Mutating a nanobody against an Alteromonas YqcC family protein

The target is a YqcC family protein from Alteromonas.

Target sequence: MDQAMQLLNTLEQQLRHAGLWSQHAPVQGVDSHVPFAADIMPFQQWLQFVLLPRLRELCEQDKPLPSMAVAPAAEMYLPDETAIIDTLTQLDRLAAGTEHD

Starting nanobody, numbered sequentially along the chain: QVQLQESGGGLVQPGGSLRLSCAASGFTFSIYIMGWFRQAPGKEREFVAASVWSGGRTNYADSVKGRFTISTDNAKNTVYLQMNSLNSGDTAVYYCAAQRPYGVFINDEEDYAYWGQGTQVTVSS

Modelled complex:
Amino acid sequence: MDQAMQLLNTLEQQLRHAGLWSQHAPVQGVDSHVPFAADIMPFQQWLQFVLLPRLRELCEQDKPLPSMAVAPAAEMYLPDETAIIDTLTQLDRLAAGTEHD
Amino acid sequence: QVQLQESGGGLVQPGGSLRLSCAASGFTFSIYIMGWFRQAPGKEREFVAASVWSGGRTNYADSVKGRFTISTDNAKNTVYLQMNSLNSGDTAVYYCAAQRPYGVFINDEEDYAYWGQGTQVTVSS
């Protein structure tokens, strides 16, 4: 199994265990100047409804993950969720590969 | 009101150096990813460099890797781009940008919601 897909599945399990997994998609802001961001959804919902689906699609298509920095955002918005932060740190490192400093 | 202000552009000889600065102000939320983009005449804007605000991960376009260095000064809410070994291909308007909240894809222009006005860098003899 792809290491990236394993981390994404772990992230979902961690979100569910922490009670951060939502049953309903967030409401779309029709007047928002910052779409799908902090003005219309919490960070954990962004993880669930934006990040996870996008990265799973890339993994299923056997495409590389884009360069990203999700763990720093998680430290800011979910500072007490150490397990989630650690999983996202591993995702960031995997997406960056060993080729970048 | 979110504001980004670039400075430090100018005319420089090939092989020379410049340091660009970008001061950030007016945020009602913490920013954590800042980037530099550039646009040469008649070309699309392209990614140059990005950094997590606290000096964590950095990322560079292949065309500038080894020559440009991005850095941050948290006390001044400022990000810098040190440009060395400049050549004519580096002539462009350079833009500082900040990602929207939860913007986490470092190289993707679409994840940057806040942009400065730009500063011109011209490399010519």
């Amino acid at each position: 199994m792809d290491q990236a897909m394993q981390l994404l599945n772990t992230l979902e399990q961690q979100l569910r265990h922490a009670g951060l997994w939502s049953q309903h998609a967030p409401v779309q802001g029709v007047d928002s100047h910052v779409p799908f961001a902090a003005d219309i959804m919490p960070f954990q919902q962004w993880l669930q409804f934006v990040l996870l689906p996008r990265l799973r699609e890339l993994c299923e298509q056997d495409k590389p993950l884009p360069s990203m920095a999700v763990a720093p955002a998680a430290e800011m918005y979910l500072p007490d969720e150490t397990a989630i932060i650690d999983t996202l740190t591993q995702l960031d490192r995997l997406a960056a590969g060993t080729e970048h400093d | 009101q979110v504001q980004l202000q670039e400075s430090g552009g100018g005319l420089v000889q090939p092989g020379g150096s410049l340091r660009l600065s970008c001061a950030a102000s007016g945020f009602t939320f913490s920013i954590y990813i800042m980037g530099w983009f550039r646009q040469a005449p008649g070309k699309e804007r392209e990614f140059v460099a990005a950094s997590v605000w606290s000096g964590g991960r950095t990322n560079y376009a292949d065309s500038v890797k080894g020559r440009f260095t991005i850095s941050t000064d948290n006390a001044k809410n400022t990000v810098y781009l040190q440009m060395n070994s400049l050549n004519s291909g580096d002539t462009a308007v350079y833009y500082c940008a900040a990602q929207r909240p939860y913007g986490v894809f470092i190289n993707d222009e679409e994840d940057y919601a806040y942009w400065g006005q730009g500063t011109q860098v011209t490399v010519s003899s």

All structures here are computed, as is every verdict on whether a mutation strengthens, weakens or maintains binding; nothing is measured.

1. The first variant makes I33V in CDR1 and N59W in CDR2 of the starting nanobody, which serves as the template, and is predicted to be deleterious. In the template, I33 rests against target A69 and N59 hydrogen-bonds to target S67. Valine shortens the first side chain, while tryptophan replaces a small amide with a bulky ring. The variant has no reliable modelled placement, so its contacts are unknown and either mutation could be responsible. Neither is kept.

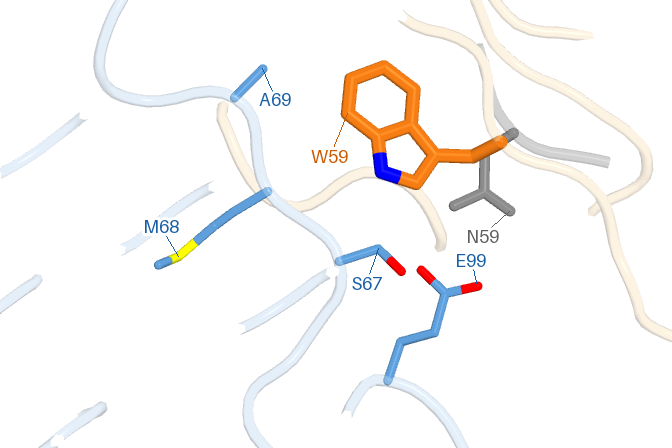
N59W beside target S67, M68 and A69, with the old side chain in gray, the new one in orange and target residues in blue. These views use one predicted model apiece and draw its polar contacts as dashes; some don't hold up in repeat predictions, and the text doesn't count them.

2. Combining Q99T, Y102D and V104I in CDR3 is predicted to be deleterious. Binder Q99 has no stable partner, but Y102 lies against target A37, A38, M41, P42, F43, W46 and Y77 and hydrogen-bonds to the backbone of M41 and F43. Binder V104 touches target W46, A69 and V70. No convincing complex emerges. Placing a short, charged aspartate in the tyrosine's largely nonpolar site is a likely cause, though the three effects cannot be separated. The template stands.

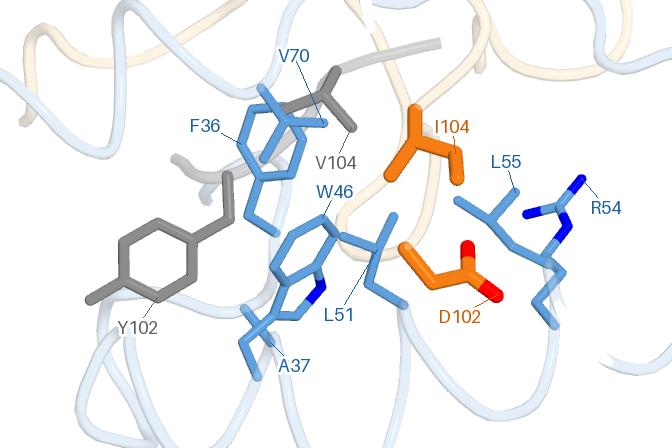
V104I and Y102D, with target residues including F36, A37, W46 and V70.

3. P101K with Y102N is predicted to be deleterious. Binder P101 only grazes target A37, A38 and Y77, but proline restricts the backbone and may help position the neighbouring tyrosine. Asparagine can form hydrogen bonds, yet it lacks the reach and broad face of that tyrosine. The variant's position on the target is uncertain, so both explanations are inferences, and the pair is dropped.

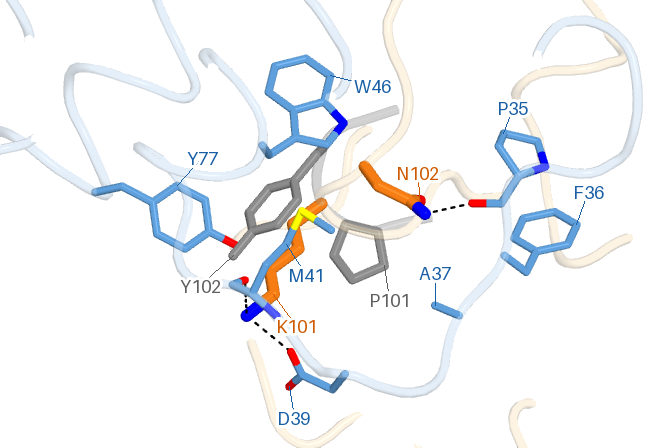
Y102N and P101K near target F36, A37, M41, W46 and Y77.

4. Pairing I33V with Y102G gives a variant predicted to be deleterious. Valine trims the side chain that meets target A69, and glycine removes the one that lies against target F43, W46 and Y77. Glycine may also loosen CDR3. The model gives no dependable arrangement in which to weigh these losses, and the template is unchanged.

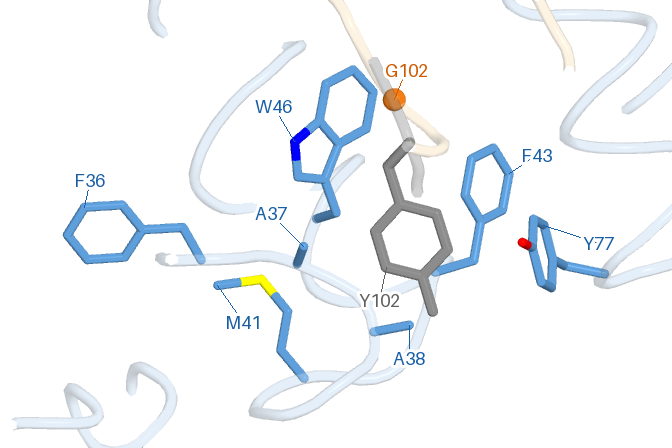
Y102G laid onto the template's pose, among target A38, M41, F43, W46 and Y77.

5. On its own, Y102R is predicted to be deleterious. This isolates the tyrosine's position, and the one change is enough to leave the nanobody without a credible placement. Arginine is long and can donate hydrogen bonds, but it is also flexible and charged. The site formed by target M41, P42, F43 and W46 appears to prefer a rigid, neutral ring, so Y102 stays.

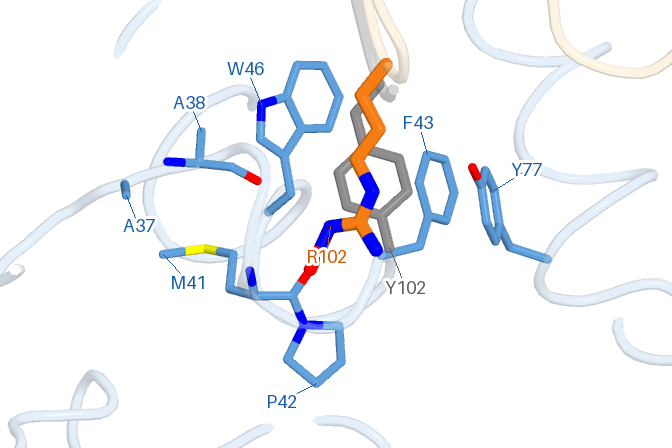
Y102R with target M41, P42, F43, W46 and Y77.

6. The set T58S, V104M and F105G is predicted to be deleterious. Binder T58, in CDR2, makes no lasting contact. In CDR3, V104 fits against target W46 and V70 while its backbone pairs with that of A69, and F105 covers target L51, P66 and M68. Methionine may crowd the valine's site, and glycine gives up the ring's nonpolar contact entirely. The complex is too uncertain to show which matters more, and all three are discarded.

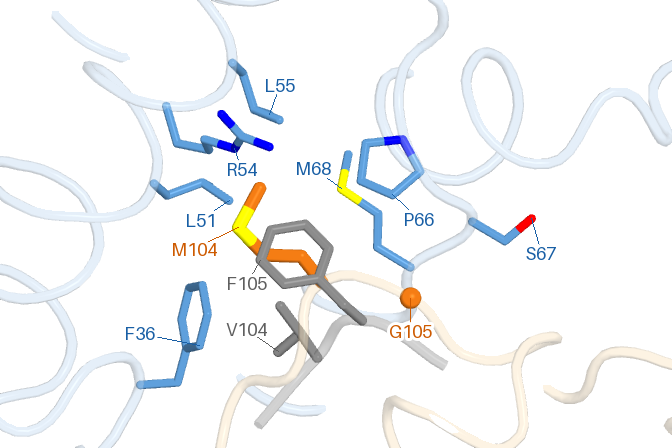
V104M and F105G near target L51, R54, L55, P66 and M68.

7. Together, P101E and F105W are predicted to be deleterious. Tryptophan keeps binder position 105 aromatic but may be too large for the surface around target L51, P66 and M68. Glutamate adds a charge and removes the proline's constraint on CDR3. With no trustworthy structure for the variant, the blame cannot be assigned to either, and the template is retained.

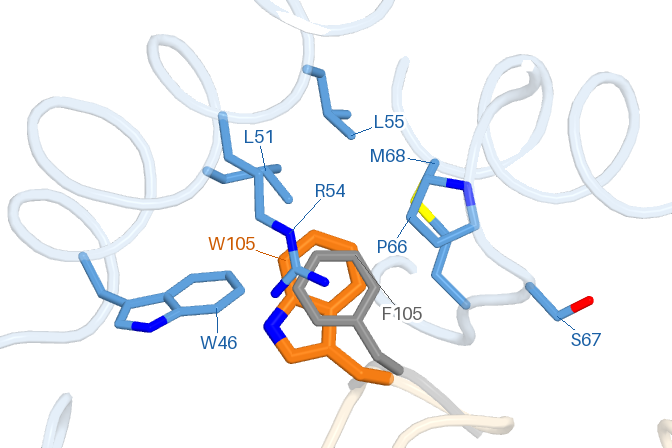
F105W with target L51, R54, L55, P66 and M68.

8. Y114F, at the end of CDR3, is predicted to be neutral. Neither ring holds a steady contact with the target, which probably explains why the hydroxyl is dispensable. The nanobody does shift, bringing its P101 against target F36 and taking its Y102 off target A38. This exchange offers no clear advantage, so the mutation is not carried forward.

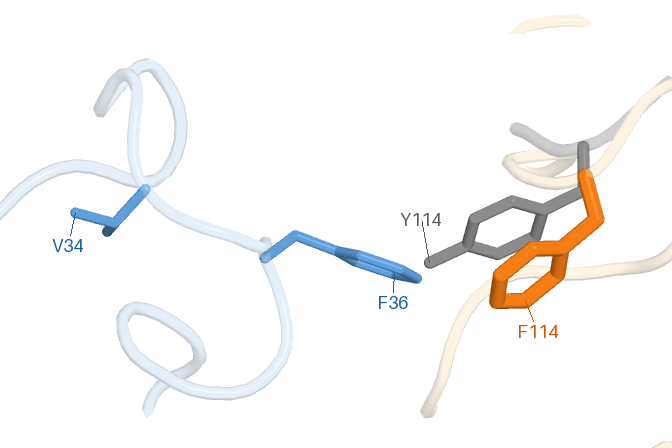
Y114F with target V34 and F36.

9. The single mutation Y102L is predicted to be deleterious, and the template keeps its tyrosine. Leucine is nonpolar, like much of the site around target F43 and W46, yet no well-defined complex results. Hydrophobicity alone therefore seems insufficient. Leucine has neither the flat ring nor the hydroxyl with which to reach the backbone of target M41 and F43.

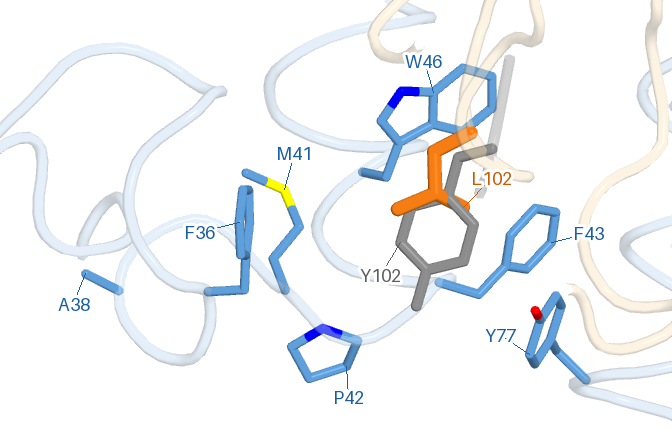
Y102L among target M41, P42, F43, W46 and Y77.

10. P101Y alone is predicted to be deleterious and is set aside. The proline makes only glancing contact with target A37, A38 and Y77, so lost contacts hardly explain why the variant cannot be placed reliably. The proline may help shape CDR3, or tyrosine may be too bulky here. A residue can matter even when it contributes little surface to the interface.

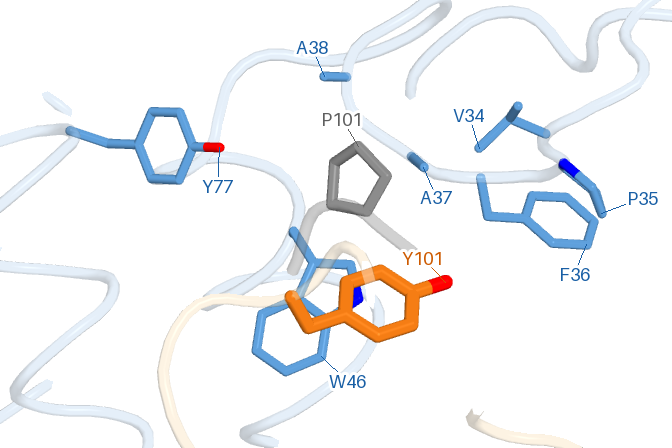
P101Y overlaid on the template's pose, near target F36, A37, A38 and Y77.

11. A variant carrying F105S and Y114F is predicted to be deleterious. Because Y114F alone is neutral in variant 8, F105S is the probable cause. A small, polar serine would be a poor substitute for the ring that covers target L51, P66 and M68, although the new contacts cannot be established. Neither mutation enters the template.

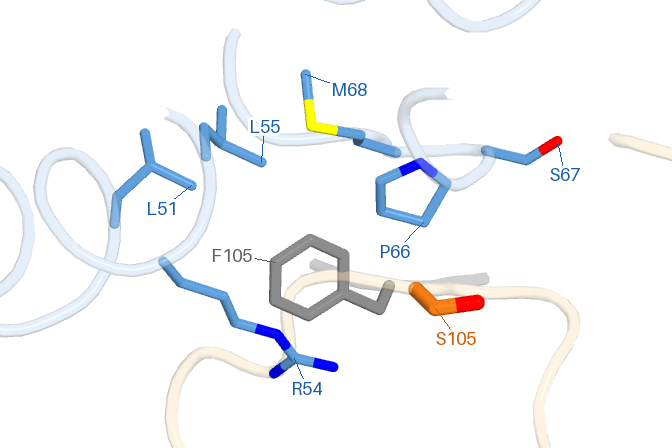
F105S with target L51, L55, P66 and M68.

12. Three adjacent CDR3 mutations, F105Q, I106N and N107S, are predicted to be deleterious as a group. Binder I106 lies along target S67, M68 and A69 and shares a backbone hydrogen bond with S67, which binder N107 only brushes. Turning both F105 and I106 into polar amides plausibly strips away the nonpolar packing around that bond. The variant's binding geometry is unresolved, and the template remains as it is.

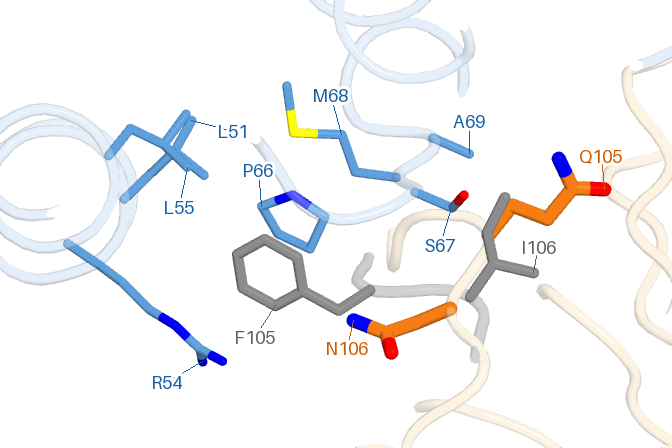
F105Q and I106N laid onto the template's pose, beside target L51, P66, S67, M68 and A69.

13. The combination of S30A, V52D and Y102D is predicted to be deleterious. In the template, S30 in CDR1 touches target M76, and V52 in CDR2 touches target P72. The two aspartates bring charges to largely nonpolar surfaces, where shedding their water would be costly. The model settles on no clear complex, and since Y102 is lost too, the result says little about binder positions 30 and 52. None is adopted.

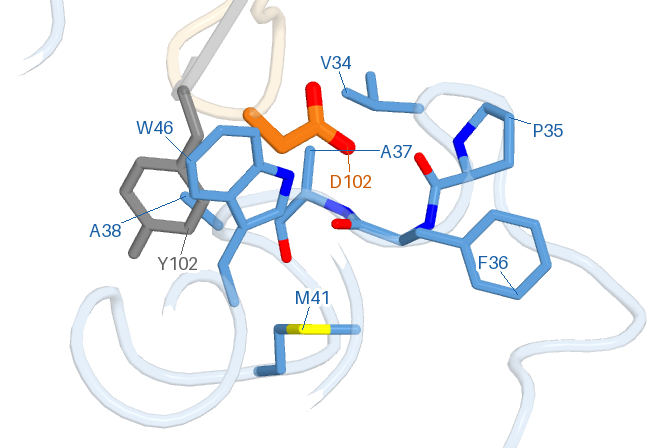
Y102D superposed on the template's pose, with target F36, A37, A38, M41 and W46.

14. By itself, V104E is predicted to be deleterious. Glutamate could in principle keep the backbone hydrogen bond to target A69, but its carboxylate would occupy the place where valine meets target W46 and V70. The absence of a reliable placement is consistent with a site that favors a compact, nonpolar side chain. The template keeps V104.

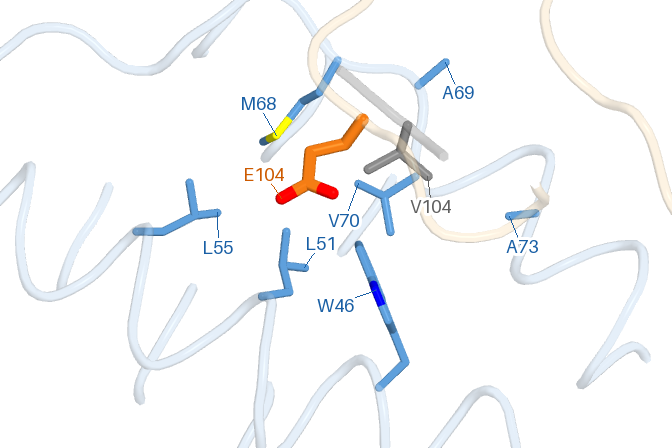
V104E laid onto the template's pose, near target W46, L51, A69 and V70.

15. Y102W together with F105Y is predicted to be deleterious. Both positions stay aromatic, yet the resulting complex is too doubtful to read. Tryptophan is wider than tyrosine and lacks its hydroxyl, so it may not reproduce the bonds to target M41 and F43. F105Y adds a hydroxyl to the ring beside target P66 and M68. This pair alone cannot distinguish the two effects, and it is not kept.

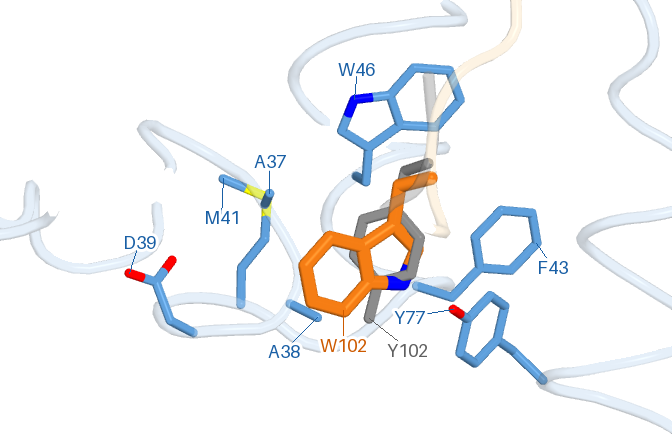
Y102W overlaid on the template's pose, among target A38, M41, F43, W46 and Y77.

16. S30N in CDR1 is predicted to be beneficial, and this variant becomes the template. Serine rests on target M76, whereas asparagine only skims target P35, so the local contact does not explain the gain. The nanobody shifts: its Y32 gains target P35, and its P101 gains target S32 and H33. Meanwhile binder I33 leaves target A69, binder Y102 leaves target A38, and binder R57 loses its hydrogen bond to the backbone of target D92. The benefit may come from this overall repositioning.

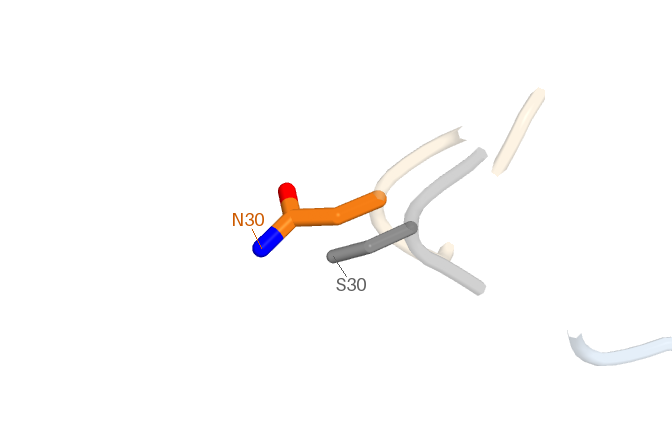
S30N with the previous binder laid onto the new pose and no target residue near enough to draw.

17. Adding I33L and F105Y is predicted to be strongly beneficial, and both join the template. Neither isoleucine nor leucine at binder position 33 has a steady partner. In the S30N template, F105 touches target R54, L55, L58, P66 and M68, while Y105 keeps only P66 and M68. The nanobody moves again, bringing its N30 onto target M76, its V52 onto target A69 and its Y102 back onto target A38. The recently gained contacts with target S32, H33 and P35 disappear. Better seating of the loops may underlie the gain, but neither mutation can be credited alone. The result also suggests that Y102W is the liability in variant 15, although the backgrounds differ.

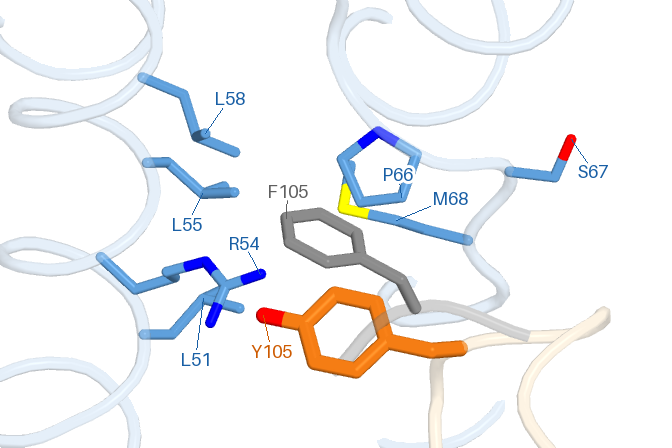
F105Y with target R54, L55, L58, P66 and M68.

18. F29L, N30Y and I106M are jointly predicted to be beneficial and are carried forward. In CDR1, F29 has no stable target contact, while L29 lightly touches target M76. Binder Y30 keeps the contact that N30 makes with M76, and its ring may offer the methionine a broader surface. In CDR3, M106 preserves the backbone hydrogen bond to target S67 and the packing on S67 and M68, but both it and binder V52 lose contact with target A69. Improved packing around target M76 is a plausible explanation, though no variant isolates it.

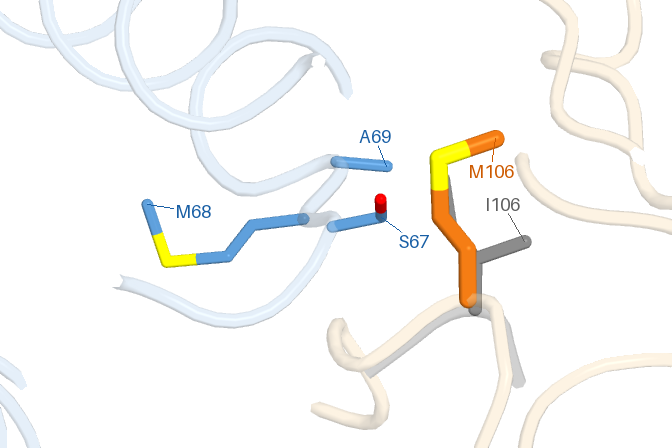
I106M beside target S67, M68 and A69.

Variant 18 is the best design overall: QVQLQESGGGLVQPGGSLRLSCAASGFTLYIYLMGWFRQAPGKEREFVAASVWSGGRTNYADSVKGRFTISTDNAKNTVYLQMNSLNSGDTAVYYCAAQRPYGVYMNDEEDYAYWGQGTQVTVSS

It differs from the start by F29L, S30Y (by way of asparagine), I33L, F105Y and I106M. It is predicted to bind far better than the starting nanobody, with moderate confidence in the modelled interface.

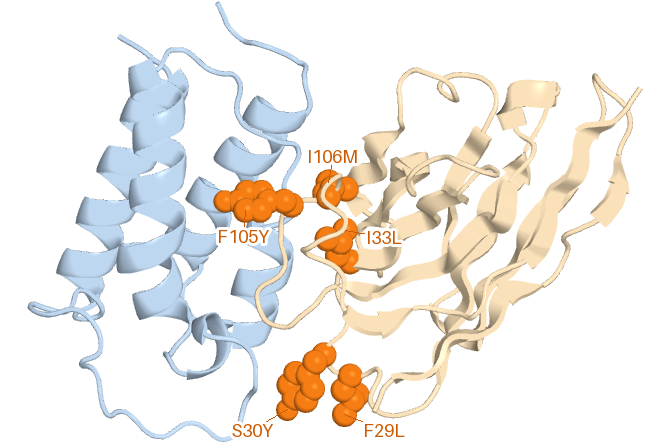
The final complex, with the target in pale blue, the binder in pale orange and side chains that differ from the start as orange spheres.

The predictions favor a binder anchored by CDR3. Position 102 calls for tyrosine, which packs against target A38, P42, F43, W46 and Y77 and hydrogen-bonds to the backbone of M41 and F43. Proline is favored just before it. Binder positions 104 to 106 follow the target from P66 to V70, with backbone hydrogen bonds to A69 and S67. They are suited by a compact nonpolar valine at 104, tyrosine or phenylalanine at 105, and a hydrophobic methionine or isoleucine at 106.

Around this anchor, the favored design sets Y30 and Y32 against target M76, and Y32 and V52 against target P72. Its polar R57 and N59 hydrogen-bond to the target's M68 backbone and to S67, respectively. Binder L33 is worth keeping with Y105, since their benefit is seen only together. The predictions argue against replacing Y102 or P101 and against a negative charge at 104. Less directly, from combined mutations, they also discourage small or nonaromatic polar side chains at 105.